# Helix Against Helix: A Binder Surface on Outer Dynein Arm Docking Complex Subunit 4

The surface covered here is mostly helical: a greasy strip of leucine, valine and alanine, lined by lysines and ending near the chain's tail. It belongs to outer dynein arm docking complex subunit 4, and the binder is a 93-residue miniprotein. Every structure and every binding verdict below is computed, not measured in a laboratory.

Target sequence: MSDPEGETLRSTFPSYMAEGERLYLCGEFSKAAQSFSNALYLQDGDKNCLVARSKCFLKMGDLERSLKDAEASLQSDPAFCKVIA

Starting binder sequence: SEEEEDEEEPETPEGRRAARRRFRLTMIVVLLELNIEAENEGIEELTEEQMEAIANARTFREFKRILKRIYPGVSEEELREMWREGKDAVRRQ

In silico complex, binder last:
């Protein structure tokens, strides 16, 4: 059997990410942002997700929210850019 | 070459400032995506300082100079694609 019965019916971080990416490609930026927000609720501060939501807000013309997400990605990024660590 | 953006060229300092902010933010987001790719491939990532320097580039030539210094093997086609993303954001509203 390939999948646990409950996984396809449950909200998971990977499923929200995939759905957000799909919605983004369809041009549904507001819905994509919502899906990425759901993912961030499950895994707060995820850099990939913050960047993805920032892109959604860019496409929507919401520069303030885009900037907040980009900055949040960089703030969790001191660990991301830790060449010294 | 880059004059197409002047179709919506802001007449006010306020509008020019907004357009520059939009370009810079878009470039930072593009560079953040590049860093995600670099992480996935196990290659050196851009630092915050490097990303800010690249995002403040005012011409493609300056943008290219900085990025080629960090990634000597990056193709001009990849650089043009990234730069175009920033220019498209300014043109799009």
């Amino acid at each position: 059997m390939s999948d646990p019965e409950g996984e396809t019916l449950r909200s998971t971080f990977p499923s929200y990410m995939a759905e957000g990416e799909r919605l983004y490609l369809c041009g549904e930026f507001s819905k994509a942002a919502q899906s990425f927000s759901n993912a961030l609720y499950l895994q707060d501060g995820d850099k990939n997700c913050l960047v993805a939501r920032s892109k959604c807000f860019l496409k929507m013309g919401d520069l303030e929210r885009s900037l907040k997400d980009a900055e949040a990605s960089l703030q969790s990024d001191p660990a991301f850019c830790k060449v010294i660590a | 070459s880059e004059e197409e953006e002047d179709e919506e060229e802001p007449e006010t300092p306020e509008g020019r400032r907004a357009a520059r902010r939009r370009f810079r933010l878009t470039m930072i987001v593009v560079l953040l995506e590049l860093n995600i790719e670099a992480e996935n491939e196990g290659i050196e990532e851009l630092t915050e300082e490097q990303m800010e320097a690249i995002a403040n580039a005012r011409t493609f030539r300056e943008f290219k100079r900085i990025l080629k210094r960090i990634y000597p093997g990056v193709s001009e086609e990849e650089l043009r694609e990234m730069w175009r993303e920033g220019k498209d954001a300014v043109r799009r509203q």

In the starting model, binder helix 1 does most of the work. Its Leu25 lies against target Leu58, Leu63, Ser66 and Leu67, and its Leu32 meets target Val51, Ala70 and Leu74. Binder Glu33 forms a salt bridge with target Lys55. The starting binder is the first working design; a mutation is carried forward only when its design is predicted to improve on the current one.

## Helix 1 at the leucine patch

What happens when two helix 1 mutations, arginine 22 to aspartate and leucine 25 to tyrosine, are made together?

Prediction: The pair is computed to be unfavorable, so the working design stays as it was. Arg22 had touched target Leu63, and Leu25 had covered the leucine patch. With the replacements, the model places neither side chain reliably. Tyrosine's bulk may suit this site poorly, but the two effects cannot be separated.

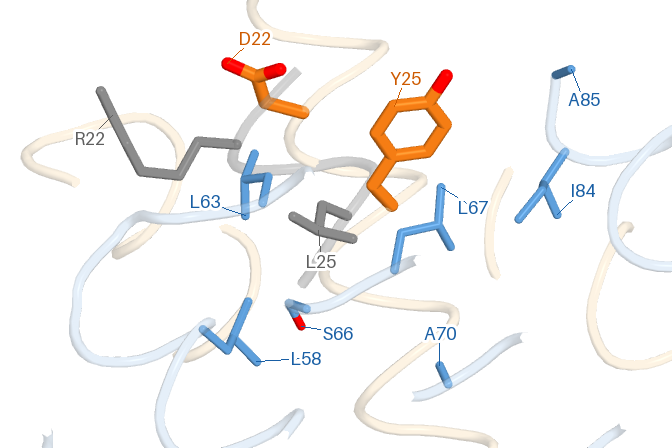
Leucine 25 to tyrosine and arginine 22 to aspartate, with the old side chains gray, the new ones orange, and target residues including Leu58, Leu63 and Leu67 blue. Each close-up shows one of several predicted models, with close polar atoms joined by dashes; the text follows the consensus of the predictions, so the two can differ.

How does the working design respond to leucine 25 to alanine plus glutamate 39 to proline, further along the same helix?

Prediction: This design, too, is computed to be unfavorable and is set aside. Ala25 keeps only a faint contact with target Leu67, while residue 39 loses a marginal one with Lys47. Alanine is probably too small to cover the leucines, though the proline may share the blame.

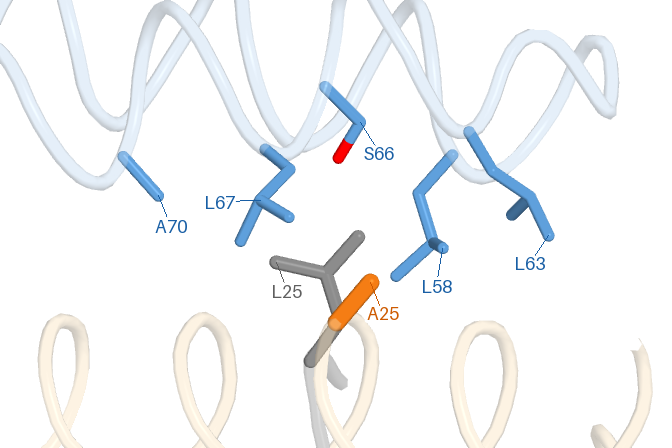
Leucine 25 to alanine, shown with target Leu58, Leu63, Ser66, Leu67 and Ala70.

## The loop after helix 1

Glutamate 45 to histidine and leucine 46 to alanine both fall in the loop between helices 1 and 2. What do they do?

Prediction: They are computed to be unfavorable together, and the working design is kept. Neither position holds a steady target contact before or after. The visible change is elsewhere, where binder Leu25 loses target Leu58. The contacts do not show why loop mutations would cause that.

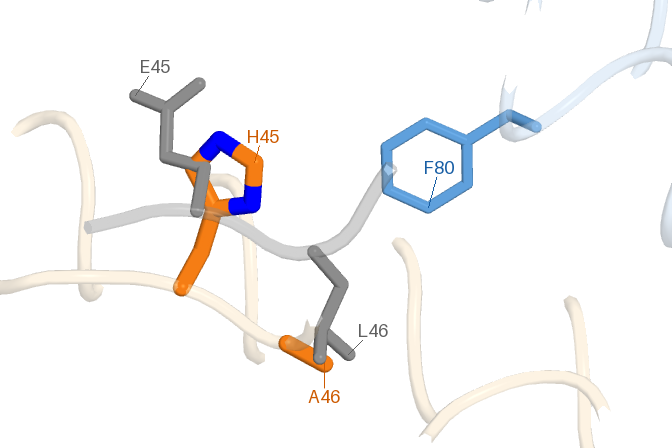
Glutamate 45 to histidine and leucine 46 to alanine, shown with target Phe80.

## Around target Leu63 and Phe80

Suppose arginine 22 becomes alanine and alanine 38 becomes valine, both in helix 1. Is the exchange worthwhile?

Prediction: It is computed to be favorable, and both mutations enter the working design. Ala22 only grazes target Leu63, where Arg22 had made fuller contact, and residue 38 touches nothing steadily in either form. Binder Glu52 gains target Val83. A charged arginine may have gained little beside a leucine, but the pair leaves the credit unassigned.

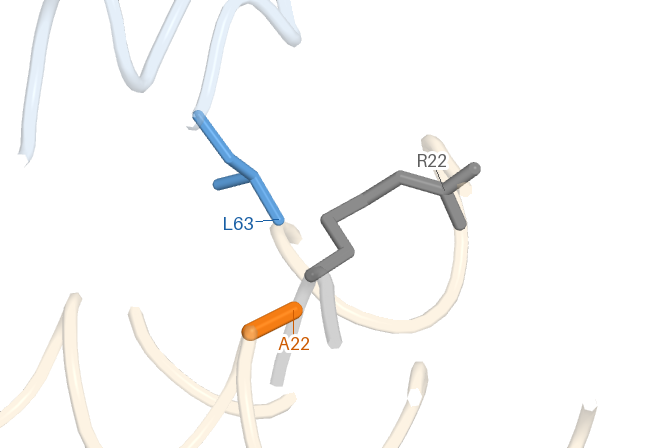
Arginine 22 to alanine, shown with target Leu63.

Now alanine 22 goes back to arginine, while methionine 51 in helix 2 becomes leucine. What follows?

Prediction: Strongly unfavorable is the computed result, so Ala22 and Met51 remain. Arg22 regains its contact with target Leu63, and Leu51 still rests against Phe80 as methionine did. On contacts alone the design looks intact, so they do not explain the size of the drop.

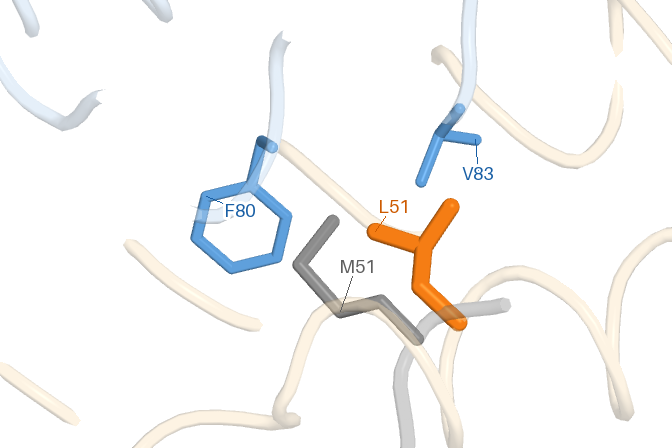
Methionine 51 to leucine, shown with target Phe80 and Val83.

## From the patch to the target's tail

Can leucine 25 become methionine while arginine 92, in helix 4, becomes lysine?

Prediction: The combination is computed to be strongly unfavorable, and it is not carried forward. Met25 keeps target Leu63 and Leu67 but loses Leu58. Arg92 had hydrogen-bonded to the backbone of Leu58 and lain along Lys59; Lys92 bonds to the backbone of Lys59 instead. Binder Glu33 gains Val51, evidently without compensating. Which mutation costs more is unresolved.

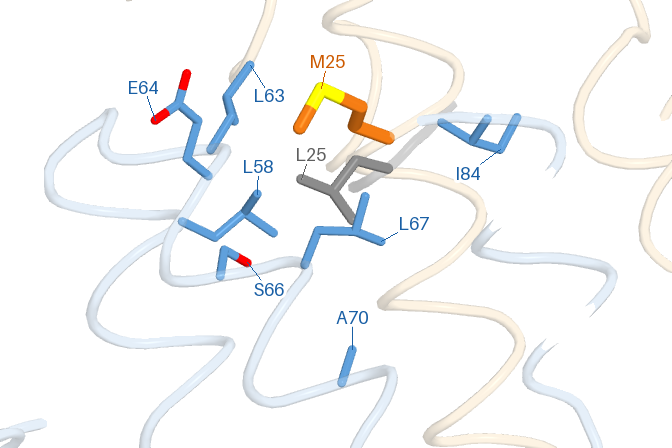
Leucine 25 to methionine, shown with target Leu58, Leu63, Leu67 and neighboring residues.

What if arginine 24 becomes tryptophan and isoleucine 28 becomes phenylalanine, both in helix 1?

Prediction: A strongly unfavorable result is computed, and the working design is unchanged. Arg24 had hydrogen-bonded to the backbone of target Val83; Trp24 finds no steady partner. Phe28 leaves Val83 and Ile84 for Ala70 and Leu74, and binder Met51 and Glu52 lose Phe80 and Val83. Two larger aromatic side chains may crowd this region.

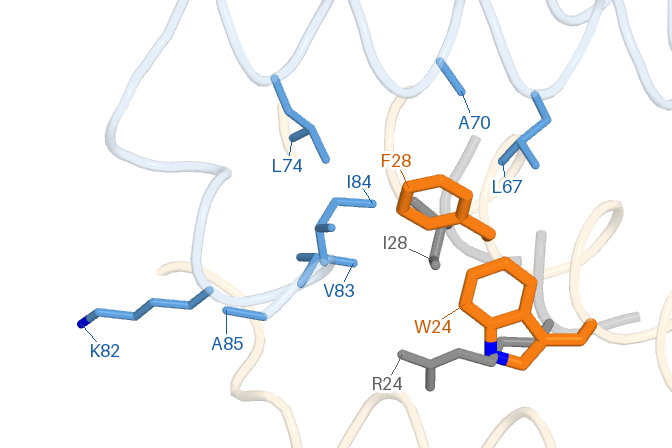
Isoleucine 28 to phenylalanine and arginine 24 to tryptophan, shown with target residues including Ala70, Leu74, Val83 and Ile84.

Leucine 25 to glutamine adds polarity in helix 1, while glutamate 48 to isoleucine removes a charge from helix 2. What is the net effect?

Prediction: The two together are computed to be favorable, and both are carried forward. Gln25 gives up target Leu58, keeps Leu63 and Leu67, and hydrogen-bonds to the backbone of Ile84. Glu48 had sat near the like-charged Asp77; Ile48 instead reaches Ala79, Phe80 and Val83. Elsewhere, Arg24 adds a hydrogen bond to the backbone of Ala85, Leu32 gains Phe80, and Glu85 forms a salt bridge with Lys55. Removing the charge clash probably helps, but the mutations were not tested apart.

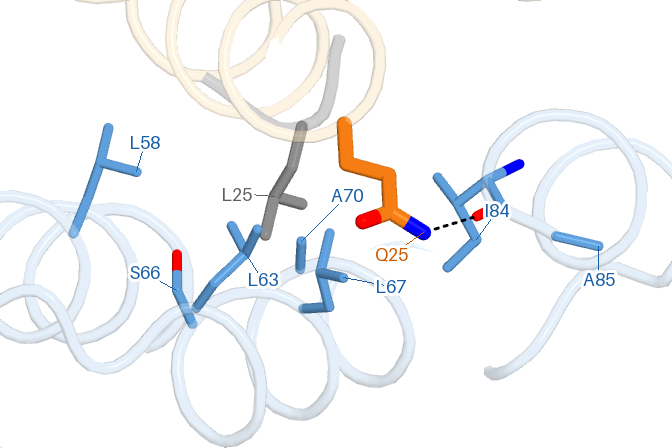
Leucine 25 to glutamine, shown with target residues including Leu63, Leu67 and Ile84.

## Helix 1 beside Lys55 and Leu58

Valine 29 to threonine is a single mutation in helix 1 that barely changes side-chain size. Does it matter?

Prediction: It is computed to be strongly unfavorable, so Val29 stays. The valine had rested against target Ser54, Lys55 and Leu58; the threonine version has no reliably modelled position. Since the two are similar in size, threonine's added polarity is the likelier problem.

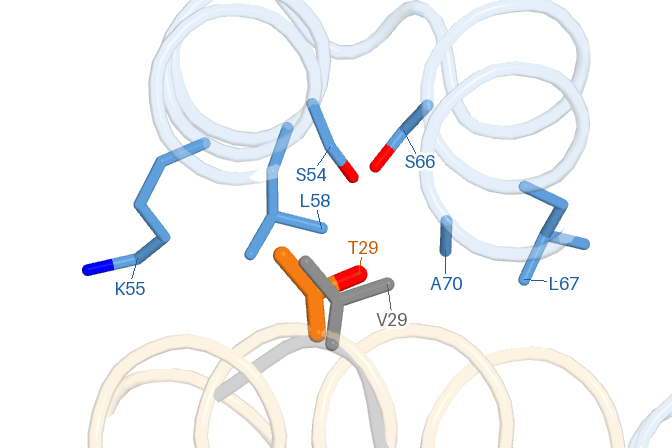
Valine 29 to threonine, laid onto the earlier design's pose, with target Ser54, Lys55, Leu58 and neighbors.

Arginine 24 to lysine preserves a charge in helix 1, whereas glutamate 45 to arginine reverses one in the loop. How does this design fare?

Prediction: Computed to be strongly unfavorable, it leaves the working design in place. Arg24 had hydrogen-bonded to the backbone of target Val83 and Ala85, and Glu45 had paired with Lys47. Neither new contact can be read with confidence. Arginine at 45 would bring like charge toward Lys47, a plausible penalty, though lysine 24 may also contribute.

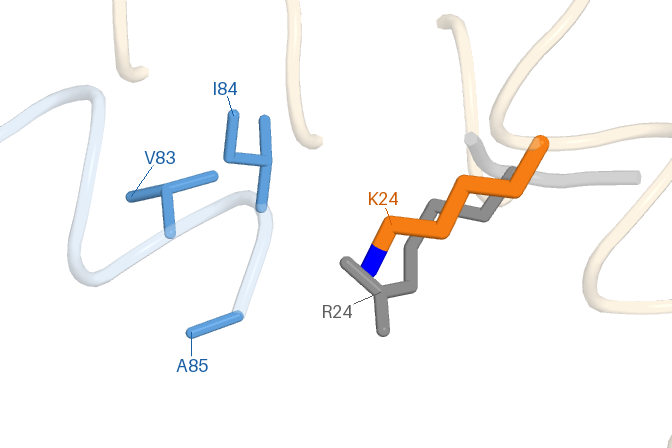
Arginine 24 to lysine, shown with target Val83, Ile84 and Ala85.

What does threonine 26 to isoleucine, made alone in helix 1, do to the working design?

Prediction: This mutation is computed to be favorable and is carried forward. Residue 26 touches target Leu58 both before and after, while binder Gln25 loses its contact with Leu63. A greasier side chain probably suits a leucine neighbor better, and here the gain belongs to one mutation.

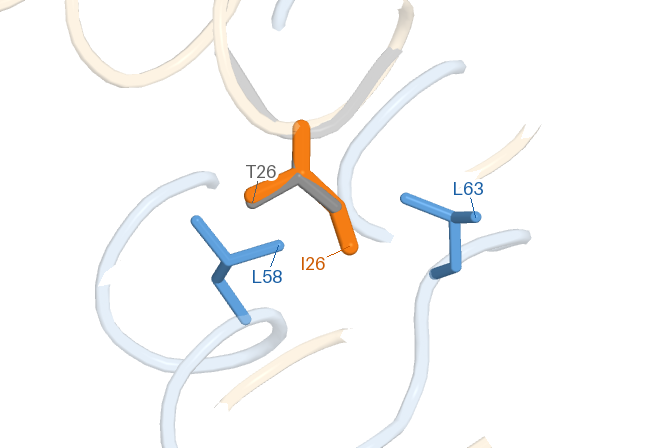
Threonine 26 to isoleucine, shown with target Leu58 and Leu63.

Alanine 22 to arginine is now paired with glutamate 85 to glycine in helix 4. What is expected?

Prediction: The design is computed to be strongly unfavorable and is dropped. Ala22 had only grazed target Leu63, while Glu85 had held a salt bridge with Lys55. The new pose is too uncertain to interpret. Glycine has no side chain to make that bridge, which may explain part of the loss.

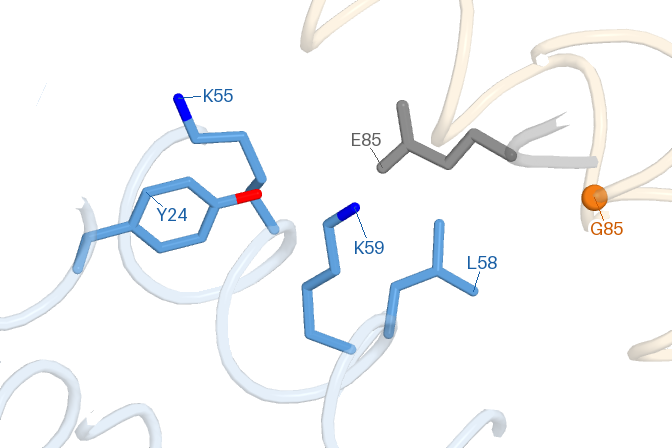
Glutamate 85 to glycine, shown with target Tyr24, Lys55, Leu58 and Lys59.

Glutamate 33 to glutamine keeps the side chain's size but not its charge, and glutamine 93 to aspartate adds a charge in the end loop. Do they help?

Prediction: No; together they are computed to be strongly unfavorable, and neither is kept. Glu33 had both touched target Lys55 and formed a salt bridge with it, while Gln93 had rested on Leu63. No dependable contacts emerge for the replacements. Losing the charge opposite Lys55 is a reasonable suspect, but Asp93 is not cleared.

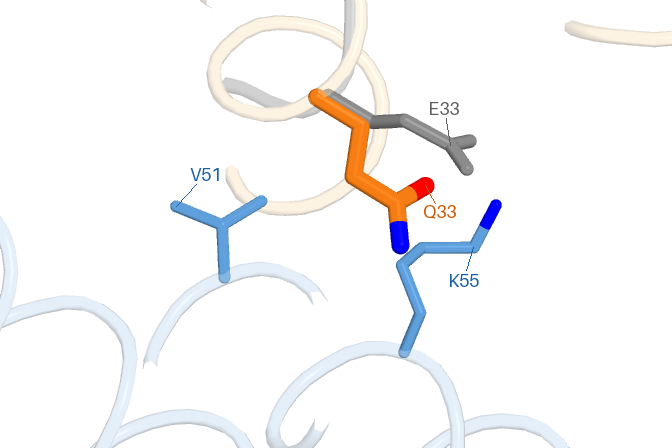
Glutamate 33 to glutamine, laid onto the earlier design's pose, with target Val51 and Lys55.

## The long face of helix 1 and its neighbors

Leucine 32 to lysine changes the middle of helix 1, and glutamate 45 to methionine changes the loop. What is the outcome?

Prediction: Strongly unfavorable, as computed, and the working design stands. Leu32 had nestled among target Val51, Ala70, Leu74 and Phe80, and Glu45 had paired with Lys47. Neither replacement is placed reliably. A charged lysine is probably costly among such greasy neighbors, though Glu45's lost charge may add to the harm.

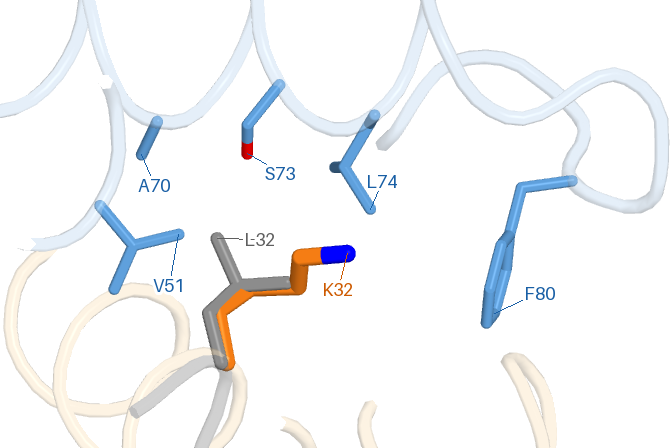
Leucine 32 to lysine, shown with target Val51, Ala70, Ser73, Leu74 and Phe80.

Can helix 1 accept glutamine 25 to leucine together with valine 29 to leucine?

Prediction: The double mutation is computed to be strongly unfavorable, so Gln25 and Val29 remain. Gln25 had touched target Leu67 and Ile84 and hydrogen-bonded to the latter's backbone; Val29 had met Leu58. The model gives no trustworthy view of the new contacts. Leucine cannot supply glutamine's side-chain hydrogen bond, but this pair cannot say which position matters more.

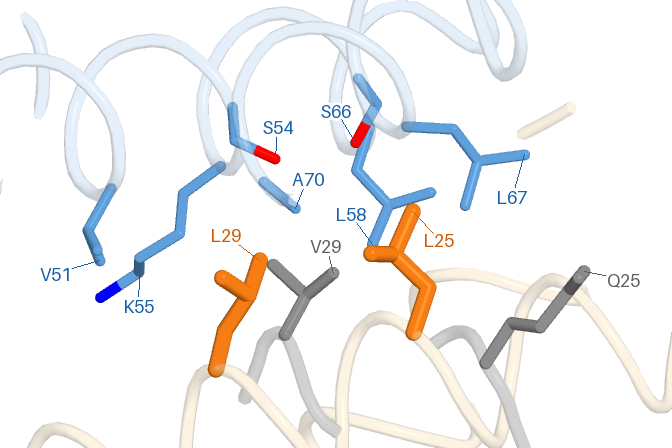
Valine 29 to leucine and glutamine 25 to leucine, shown with target residues including Lys55, Leu58 and Leu67.

Leucine 32 to tyrosine and glutamine 93 to phenylalanine bring in two aromatic rings. Does the interface accommodate them?

Prediction: It is computed not to: the design is strongly unfavorable and is rejected. Leu32 had filled the space between target Val51, Ala70, Leu74 and Phe80, and Gln93 had touched Leu63. The new positions are not modelled with confidence. Tyrosine may be too bulky or too polar for the first site, with Phe93 a possible contributor.

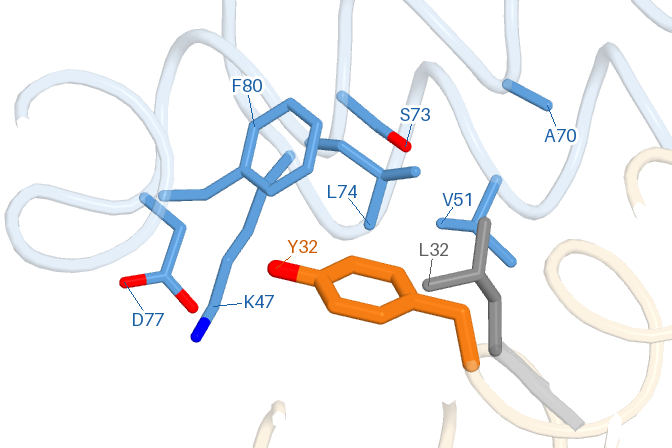
Leucine 32 to tyrosine, shown with target residues including Val51, Ala70, Leu74 and Phe80.

What if arginine 24 becomes valine while isoleucine 48, in helix 2, becomes phenylalanine?

Prediction: The result is computed to be unfavorable, and both original residues stay. Phe48 keeps target Ala79, Phe80 and Val83, but Val24 loses the hydrogen bonds to the backbone of Val83 and Ala85. Binder Ile28 also loses Ile84, and Leu32 and Met51 lose Phe80. Valine cannot form side-chain hydrogen bonds, a likely part of the cost.

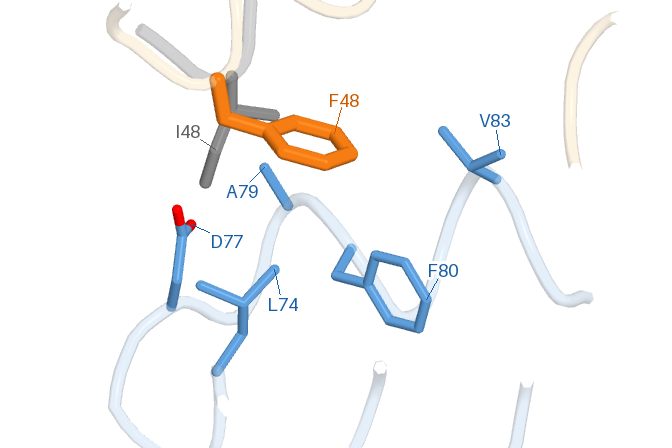
Isoleucine 48 to phenylalanine, shown with target Leu74, Asp77, Ala79, Phe80 and Val83.

Valine 29 to leucine now stands alone. Is one extra carbon tolerated?

Prediction: Even alone, it is computed to be strongly unfavorable, and Val29 is retained. The valine had met target Leu58; the leucine meets Leu67 instead, and the binder adopts a different pose. The added size probably disturbs the fit.

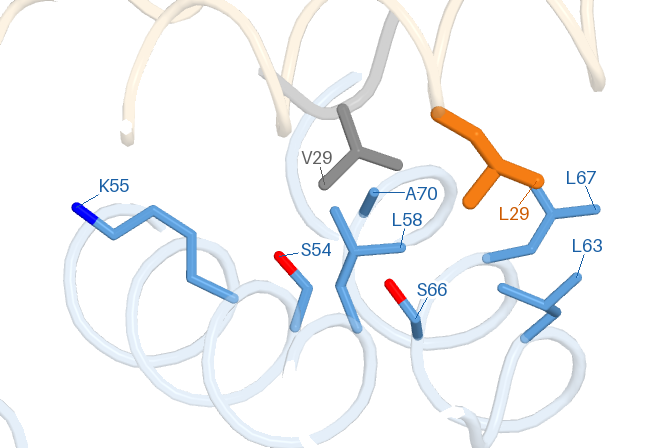
Valine 29 to leucine, shown with target residues including Lys55, Leu58, Leu63 and Leu67.

How does the working design take leucine 32 to proline in helix 1 and glutamate 85 to arginine in helix 4?

Prediction: Badly: the pair is computed to be strongly unfavorable, and the working design is unchanged. Leu32 had held its greasy site, and Glu85 had paired with target Lys55. The replacements have no reliable pose. Proline tends to disrupt helices, and arginine would face Lys55 with like charge; either could be responsible.

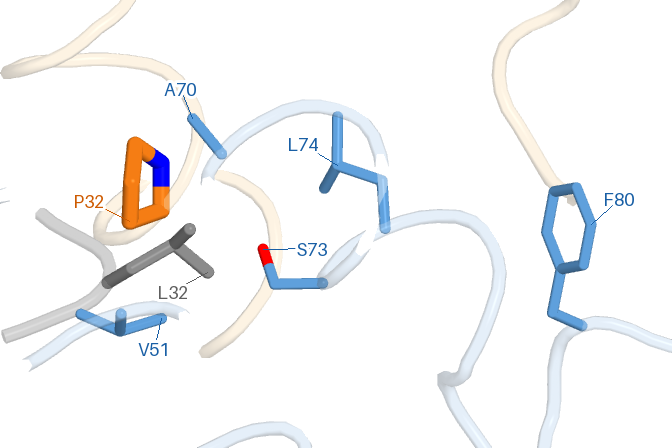
Leucine 32 to proline, shown with target Val51, Ala70, Ser73, Leu74 and Phe80.

## What this target wants from a binder

The best design overall is the working design formed when isoleucine 26 joined alanine 22, glutamine 25, valine 38 and isoleucine 48. It is predicted to be far better than the starting binder.

Best design sequence: SEEEEDEEEPETPEGRRAARRAFRQIMIVVLLELNIEVENEGIEELTIEQMEAIANARTFREFKRILKRIYPGVSEEELREMWREGKDAVRRQ

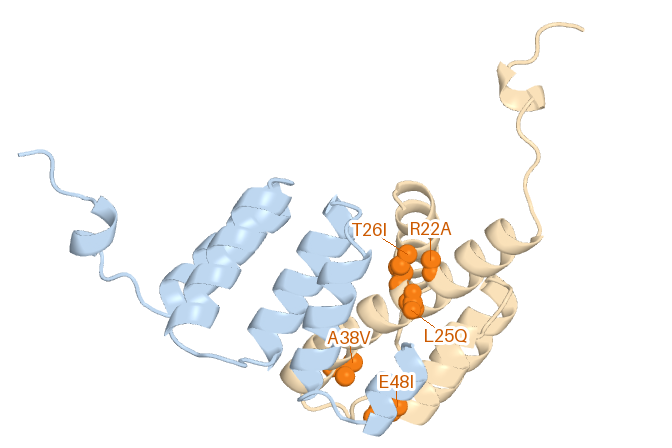
The whole complex, with the target pale blue, the binder pale orange, and the side chains that differ from the start as orange spheres.

The predictions favor a helix 1 with a closely fitted greasy face. Position 29 gives the clearest lesson: valine is preferred over both threonine and leucine, each tested alone. Isoleucine at 26, also tested alone, suits target Leu58. Leucine at 32 fits among Val51, Ala70, Leu74 and Phe80; lysine, tyrosine and proline all accompany strong losses there, though always with a second mutation.

Around that face, the models favor polar and charged side chains with definite partners. Arg24 and Gln25 hydrogen-bond to the backbone near the target's tail, while Glu33 and Glu85 pair with Lys55 and Glu45 with Lys47. Isoleucine at 48 covers Ala79, Phe80 and Val83 without bringing negative charge toward Asp77. These preferences are less certain, because the mutations came in pairs.

The predictions advise against positive charge facing the target's lysines, proline within helix 1, and extra bulk where the fit is already close. They also caution that preserved contacts are no guarantee: returning arginine to 22 alongside leucine at 51 kept the local contacts, yet the predicted binding fell sharply.